Side-chain choices in a minibinder against phosphatidylglycerophosphatase and protein-tyrosine phosphatase 1

The target is avian (Neognathae) phosphatidylglycerophosphatase and protein-tyrosine phosphatase 1, or possibly one domain of it: LWCLCPQLVAEENVRGVLTLTEDYETRFLCFSPQEWESMGVEQLRLSTVDLTGVPTLENLHKGVEFILRHRACGNSVYVHCKAGRSRSATMVAAYLIQLHHWSPQEAIEAIAKIRPHILIRHKQVQVLEKFHRNMITGTTA

The starting design is a 63-residue minibinder: PSIRLINVSLSDFMRALREARERGLVFLSYHFMISAKGEPMYVLIYRDPKTGDIYAIIGRKHQ

The predicted pose of the binder on its target:
Amino acid sequence: LWCLCPQLVAEENVRGVLTLTEDYETRFLCFSPQEWESMGVEQLRLSTVDLTGVPTLENLHKGVEFILRHRACGNSVYVHCKAGRSRSATMVAAYLIQLHHWSPQEAIEAIAKIRPHILIRHKQVQVLEKFHRNMITGTTA
Amino acid sequence: PSIRLINVSLSDFMRALREARERGLVFLSYHFMISAKGEPMYVLIYRDPKTGDIYAIIGRKHQ
């Protein structure tokens, strides 16, 4: 129930799933990696194991690359975590920063229009500022 | 159980939540999706406890 249904996958051309939870957090509520693969959907797991649940800078770079690669192929990407308020919102913000060359503030404001009551606090803003700085300095993978 | 896909504007997001609750649908989750065009979208998942039907309500950016 926490995952997209096969009908939505087909209708929106979802070919990528960016999972920001541990496997055990979603095992009973979404498709297994094998089930995603059978539907032709690539899964990338970028789990967060720290006490704060804030995505790491490395995971932001990996996740944004994953999203952009699928976008270039005409694919939709499903981005999920447990509640959709913090980890996934932070990841989508990083994507918008890189795509539009926006500041962290601009990206956060755009996401808030899509989903009211997102939980982006000081720690998430700090990692987004680092992501933005790395993008400006030309740091590459 | 069947799956029902409902598209709503982002301006109607809070209304969609209220209407689903008033109809007795059980809110399960909300997630982000990046469309093929690169647009962030919001997905609301509900279940009808009487029928088992799943409703996937999609909020699209910009009205």

All structures and binding effects here are inferred by computation, not observed in experiments.

The binder's second strand runs alongside a target strand, with binder Phe32 and Ile34 making backbone hydrogen bonds to target Val79 and Val77. Around this pairing, the target offers an N-terminal helix carrying Leu8 and Glu12, a hydrophobic surface that includes Ile67, Val92 and Tyr95, and a helix end and loop at Ile114, Arg115 and Pro116. Each variant is built on the best design so far and compared with it.

The modeled complex suggests that Phe13Ile leaves binding about where it is in the starting design. Phe13, in the binder's helix, rests against target Pro116, while the smaller isoleucine makes no lasting contact with the target. That ring contact appears to contribute little, and with nothing gained, Phe13 stays.

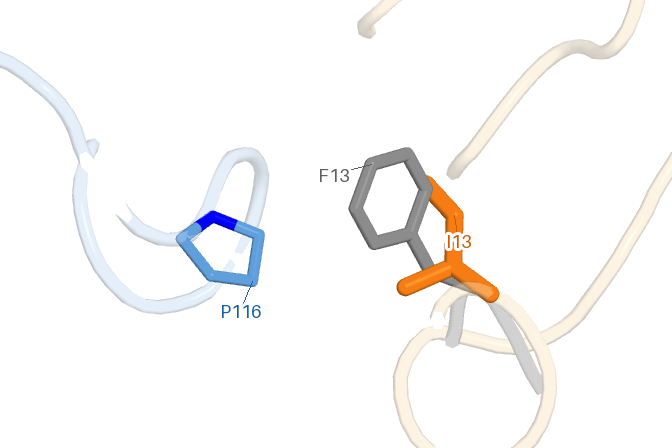
Phe13Ile is shown near target Pro116, with the old side chain in gray, the new one in orange and the target in blue. Only one of the repeated predictions is pictured each time, with dashes for its possible hydrogen bonds; a bond that most other predictions lack is treated as absent in the text.

The Leu10Tyr variant gains a great deal of predicted affinity and becomes the best design so far. Both side chains reach from the binder's helix to target Ile114, so no new partner accounts for the gain. A plausible reading is that the broad aromatic ring covers this hydrophobic residue more fully than leucine does.

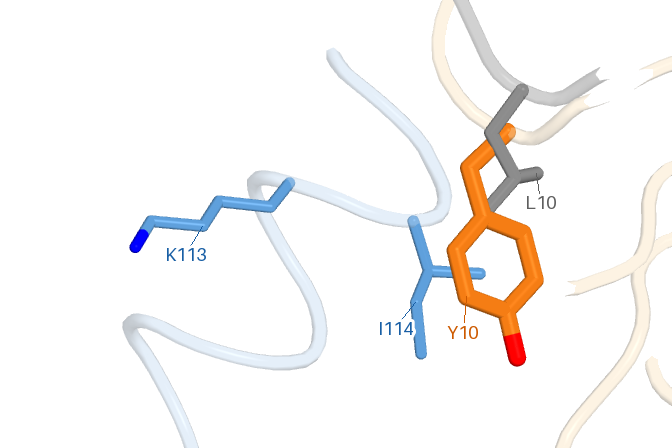
Leu10Tyr is shown with target Lys113 and Ile114.

For His31Asp, predicted affinity is improved, and the mutation is carried forward. On the binder's second strand, His31 lies against target Tyr78 and hydrogen bonds to it. Aspartate keeps those interactions and engages target His80 in the same ways, although some nearby packing is lost. A short, negatively charged hydrogen-bond acceptor may suit these polar rings better than histidine does.

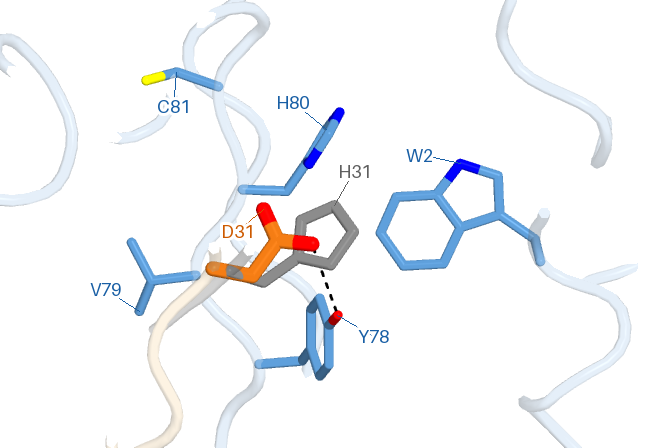
His31Asp is shown with target Trp2, Tyr78, Val79, His80 and Cys81.

Consider Ser29Phe. Relative to the best design so far, now Leu10Tyr + His31Asp, computed affinity is sharply lowered. Ser29, also on the binder's second strand, only grazes target His80. Phenylalanine reaches target Leu29, while binder Leu17 loses contact with target Pro116. The bulky ring may be hard to accommodate without disturbing the fit, and serine is retained.

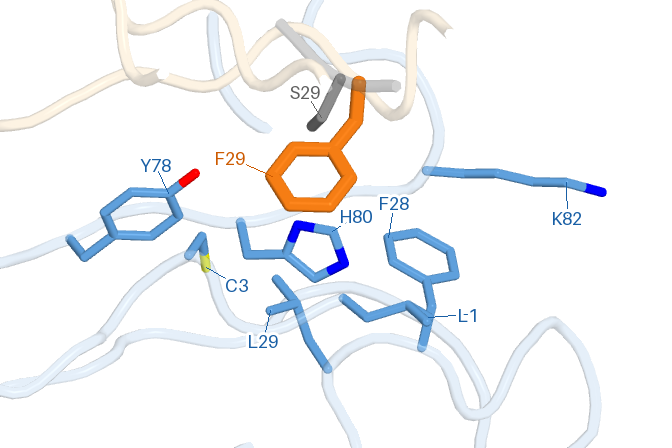
Ser29Phe is shown with target residues including Phe28, Leu29, Tyr78 and His80.

The Ile34Thr change is predicted to hurt binding badly. Both residues sit against target Ile67 and Tyr95 and keep the backbone pairing with target Val77. Threonine is branched like isoleucine but is smaller and carries a hydroxyl, so the likely cost is placing a polar group on a hydrophobic surface. The binder keeps Ile34.

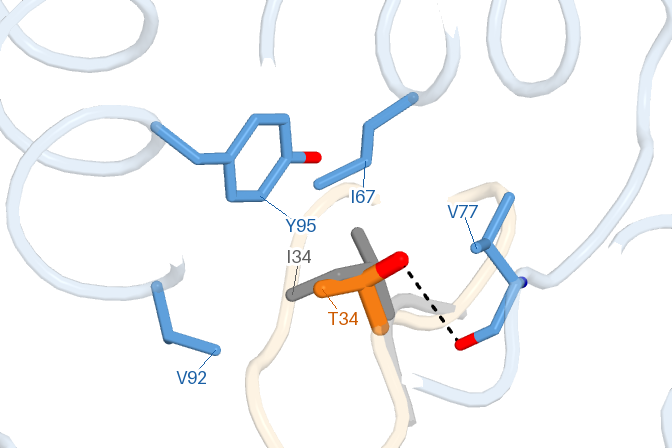
Ile34Thr is shown with target Ile67, Val77, Val92 and Tyr95.

When the binder is changed by Tyr10Thr, what follows is a large predicted impairment of binding. Tyrosine covers target Ile114, whereas threonine has no consistent partner on the target. Tyr10 stays, and the order of tyrosine over leucine, with threonine also far below tyrosine, suggests that this helix position needs reach and a broad nonpolar face.

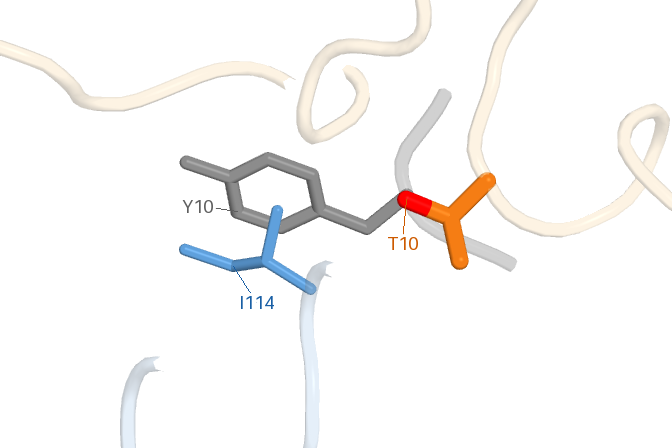
Tyr10Thr is shown with target Ile114.

Modeling suggests that Tyr30Lys loosens binding compared with the best design so far. Tyr30, on the binder's second strand, lies against target Arg115. Lysine replaces that contact with a positive charge close to the positive arginine. Repulsion and the loss of the ring probably both contribute, and the mutation is dropped.

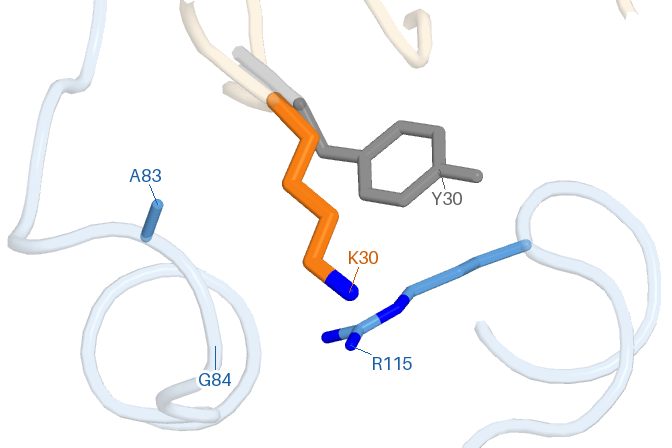
Tyr30Lys is shown with target Ala83, Gly84 and Arg115.

The Ile3Leu variant is predicted to lose affinity. Ile3, on the binder's first strand, touches target Cys3, Leu4 and Gln7 and makes a backbone hydrogen bond to that glutamine. Leucine holds none of these contacts, and the binder shifts on the target. Since the two residues are the same size, isoleucine's branching near the backbone, which suits a strand, may be what matters. Ile3 is kept.

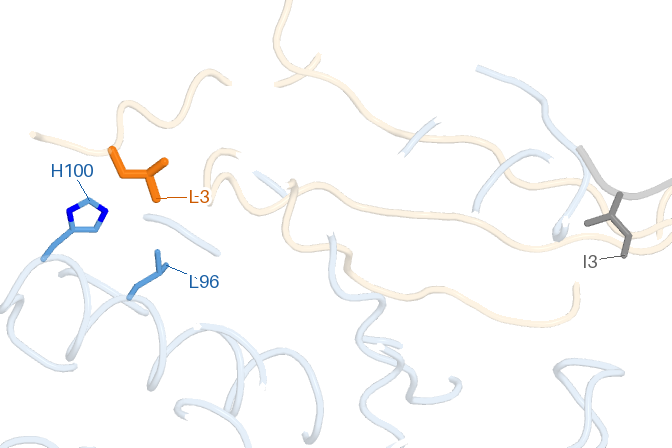
Ile3Leu is shown with target Leu96 and His100, with the old binder laid onto the new pose.

With Ala36Pro, predicted affinity is severely compromised. Ala36 sits in a binder loop against target Gly74 and Asn75 and forms a backbone hydrogen bond to target Ser76. Proline touches the same residues but loses the bond. Its lack of an amide hydrogen and its restricted backbone are likely causes, and alanine remains.

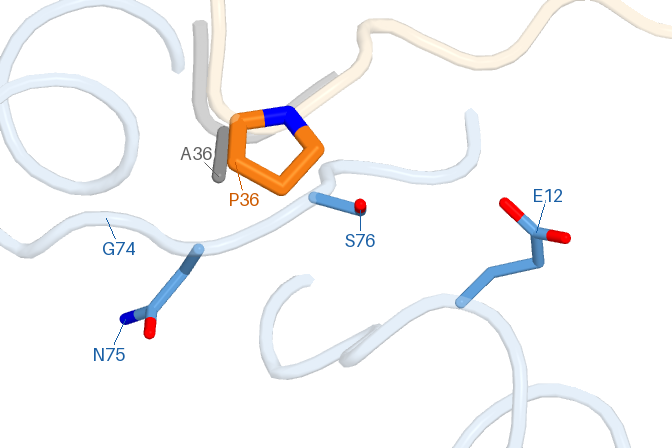
Ala36Pro is shown with target Glu12, Gly74, Asn75 and Ser76.

Take Met33Phe. Against the best design so far, expected affinity is much lower. From the binder's second strand, methionine contacts target Leu8 and Tyr78, while phenylalanine meets target Glu12, Val14 and Ser76 instead. The adjoining binder loop also loses its contacts with target Arg71, Gly74 and Asn75. A flexible chain seems to fit where a rigid ring cannot, so Met33 stays.

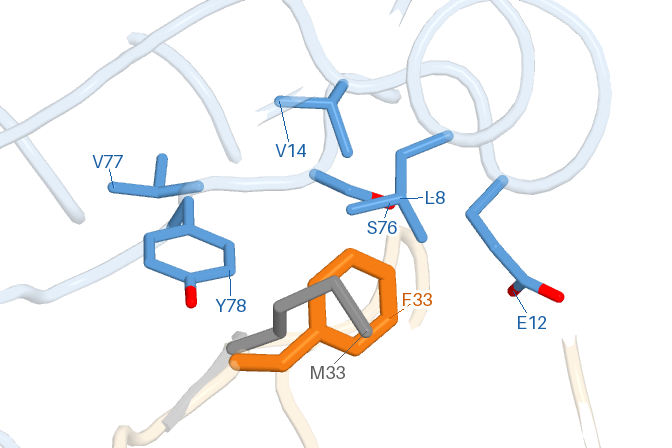
Met33Phe is shown with target residues including Leu8, Glu12, Val14, Ser76 and Tyr78.

The Ile45Thr change hurts modeled binding and is not kept. Ile45, on the binder's third strand, leans on target Leu4, and the shorter, more polar threonine makes no stable contact. Binder Tyr42 also comes away from target Ile111 and Arg115, so the cost may include looser packing beyond the mutated site.

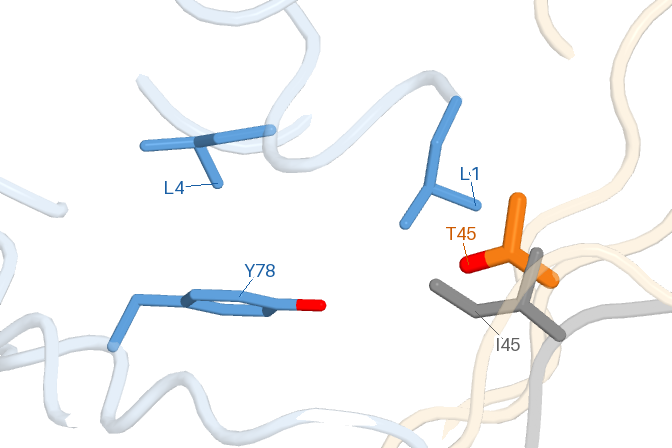
Ile45Thr is shown with target Leu1, Leu4 and Tyr78.

Changing the binder by Ile34His brings a large impairment in predicted binding. Histidine preserves the contacts with target Ile67, Tyr95 and Val77, but binder Lys37 and Gly38 lose their backbone hydrogen bonds to target Arg71 and Tyr95, respectively. Taken with threonine, this suggests that the site disfavors polar side chains, whether small or bulky. Ile34 again stays.

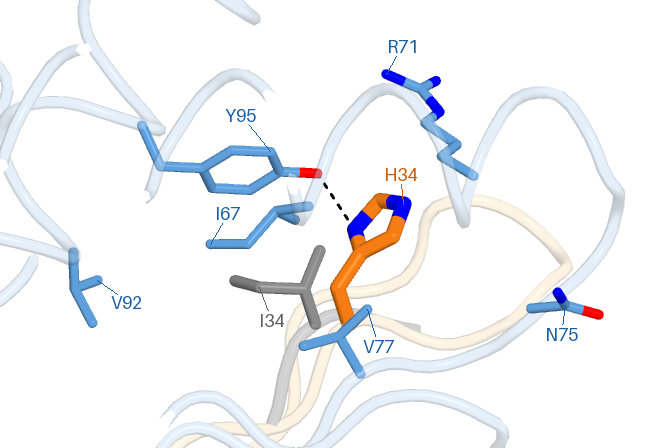
Ile34His is shown with target residues including Ile67, Arg71, Val77 and Tyr95.

The modeled complex indicates that Tyr30His weakens binding. Histidine gives up tyrosine's contact with target Arg115, instead touching target Ala83 and hydrogen bonding to the backbone of target Gly84. These new interactions apparently do not make up for leaving the arginine, and Tyr30 is retained.

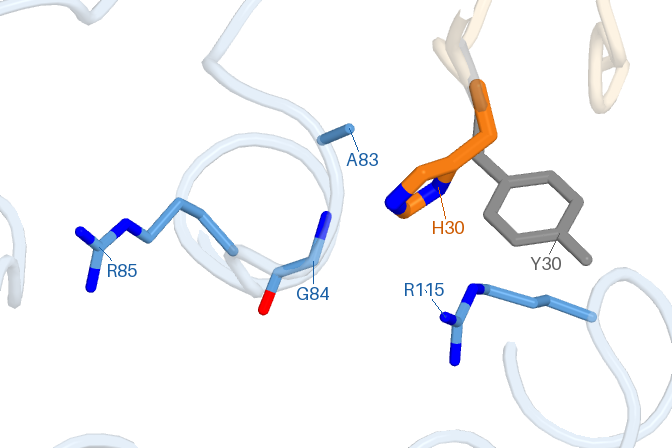
Tyr30His is shown with target Ala83, Gly84, Arg85 and Arg115.

The Leu44Asn variant gains predicted affinity and becomes the best design so far. Leu44, on the binder's third strand, has no persistent target contact, whereas asparagine hydrogen bonds to target Arg115, a natural partner for an amide oxygen. Binder Tyr30 also picks up target Gly84, Arg85 and His117, though binder Asp31 loses its hydrogen bond to target His80. The gain may reflect both the new bond and the closer fit around it.

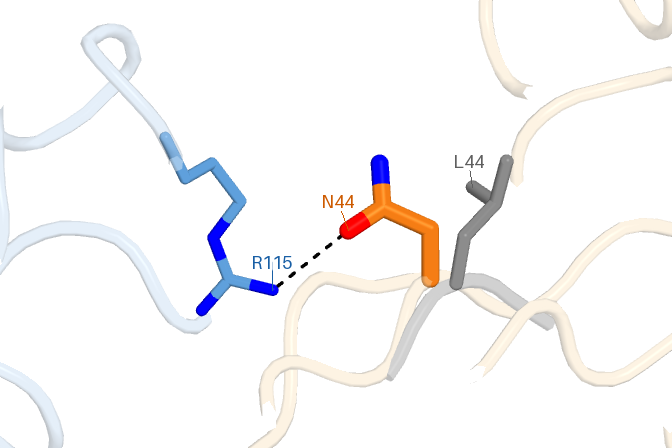
Leu44Asn is shown with target Arg115.

For Asp31His, which restores the starting residue in the design carrying Asn44, predicted affinity is compromised. Both residues hydrogen bond to target Tyr78, touch target Tyr78 and His80, and make a backbone hydrogen bond to target Arg115, so the contacts do not explain the difference. Asp31 stays, and since it is favored even without a hydrogen bond to His80, its charge or size may matter more than that bond.

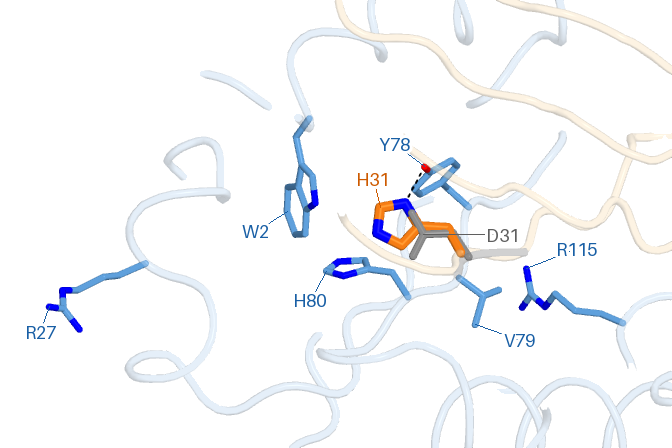
Asp31His is shown with target residues including Tyr78, His80 and Arg115.

Consider Tyr30His again, now alongside Asn44. Computed affinity is neither clearly raised nor lowered, and tyrosine stays. Tyr30 contacts target Ala83, Gly84, Arg85, Arg115 and His117. Histidine loses His117 but hydrogen bonds to the Ala83 backbone and keeps the others, this time including Arg115. Holding on to the arginine may be why the same mutation is tolerated here.

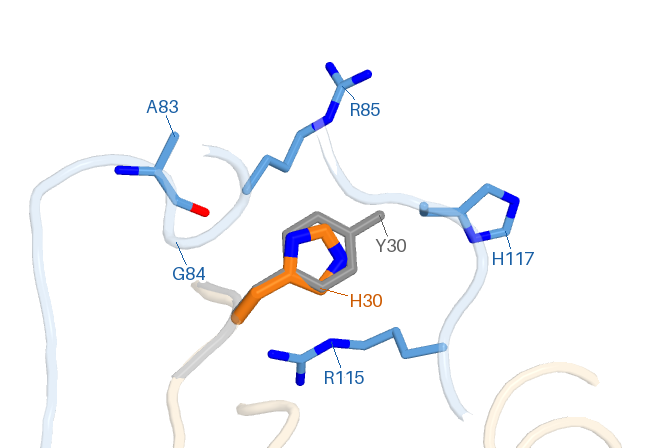
Tyr30His is shown with target Ala83, Gly84, Arg85, Arg115 and His117.

The best design overall is Leu10Tyr + His31Asp + Leu44Asn, which has a confidently modeled interface and is predicted to bind far better than the start: PSIRLINVSYSDFMRALREARERGLVFLSYDFMISAKGEPMYVNIYRDPKTGDIYAIIGRKHQ

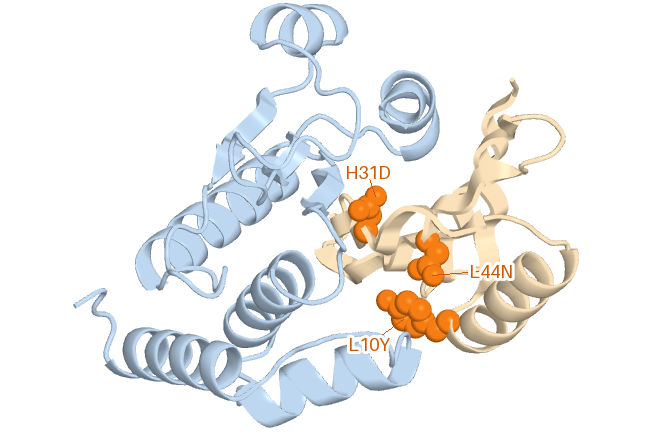
The whole final complex is shown with the target in pale blue, the binder in pale orange and the side chains that differ from the start as orange spheres.

For this target, the predictions favor a binder strand that pairs with target Val77 and Val79 and carries well-matched side chains. In the binder, that means hydrophobic Ile34 against target Ile67 and Tyr95, flexible Met33 against target Leu8 and Tyr78, and short, acidic Asp31 beside target Tyr78 and His80. Binder Phe32 also packs into this central region, though no variant tests it.

Around target Ile114 and Arg115, they favor a large aromatic residue at binder position 10, a hydrogen-bond acceptor such as asparagine at 44, and a ring at 30 that stays in contact with the arginine, while position 13 tolerates isoleucine as well as phenylalanine. Toward the target's N-terminal helix, they favor isoleucine at binder positions 3 and 45. The binder changes they argue against are polar replacements at 34 or 45, a short side chain at 10, leucine at 3, a positive charge at 30, bulky rings at 29 or 33, and proline at 36.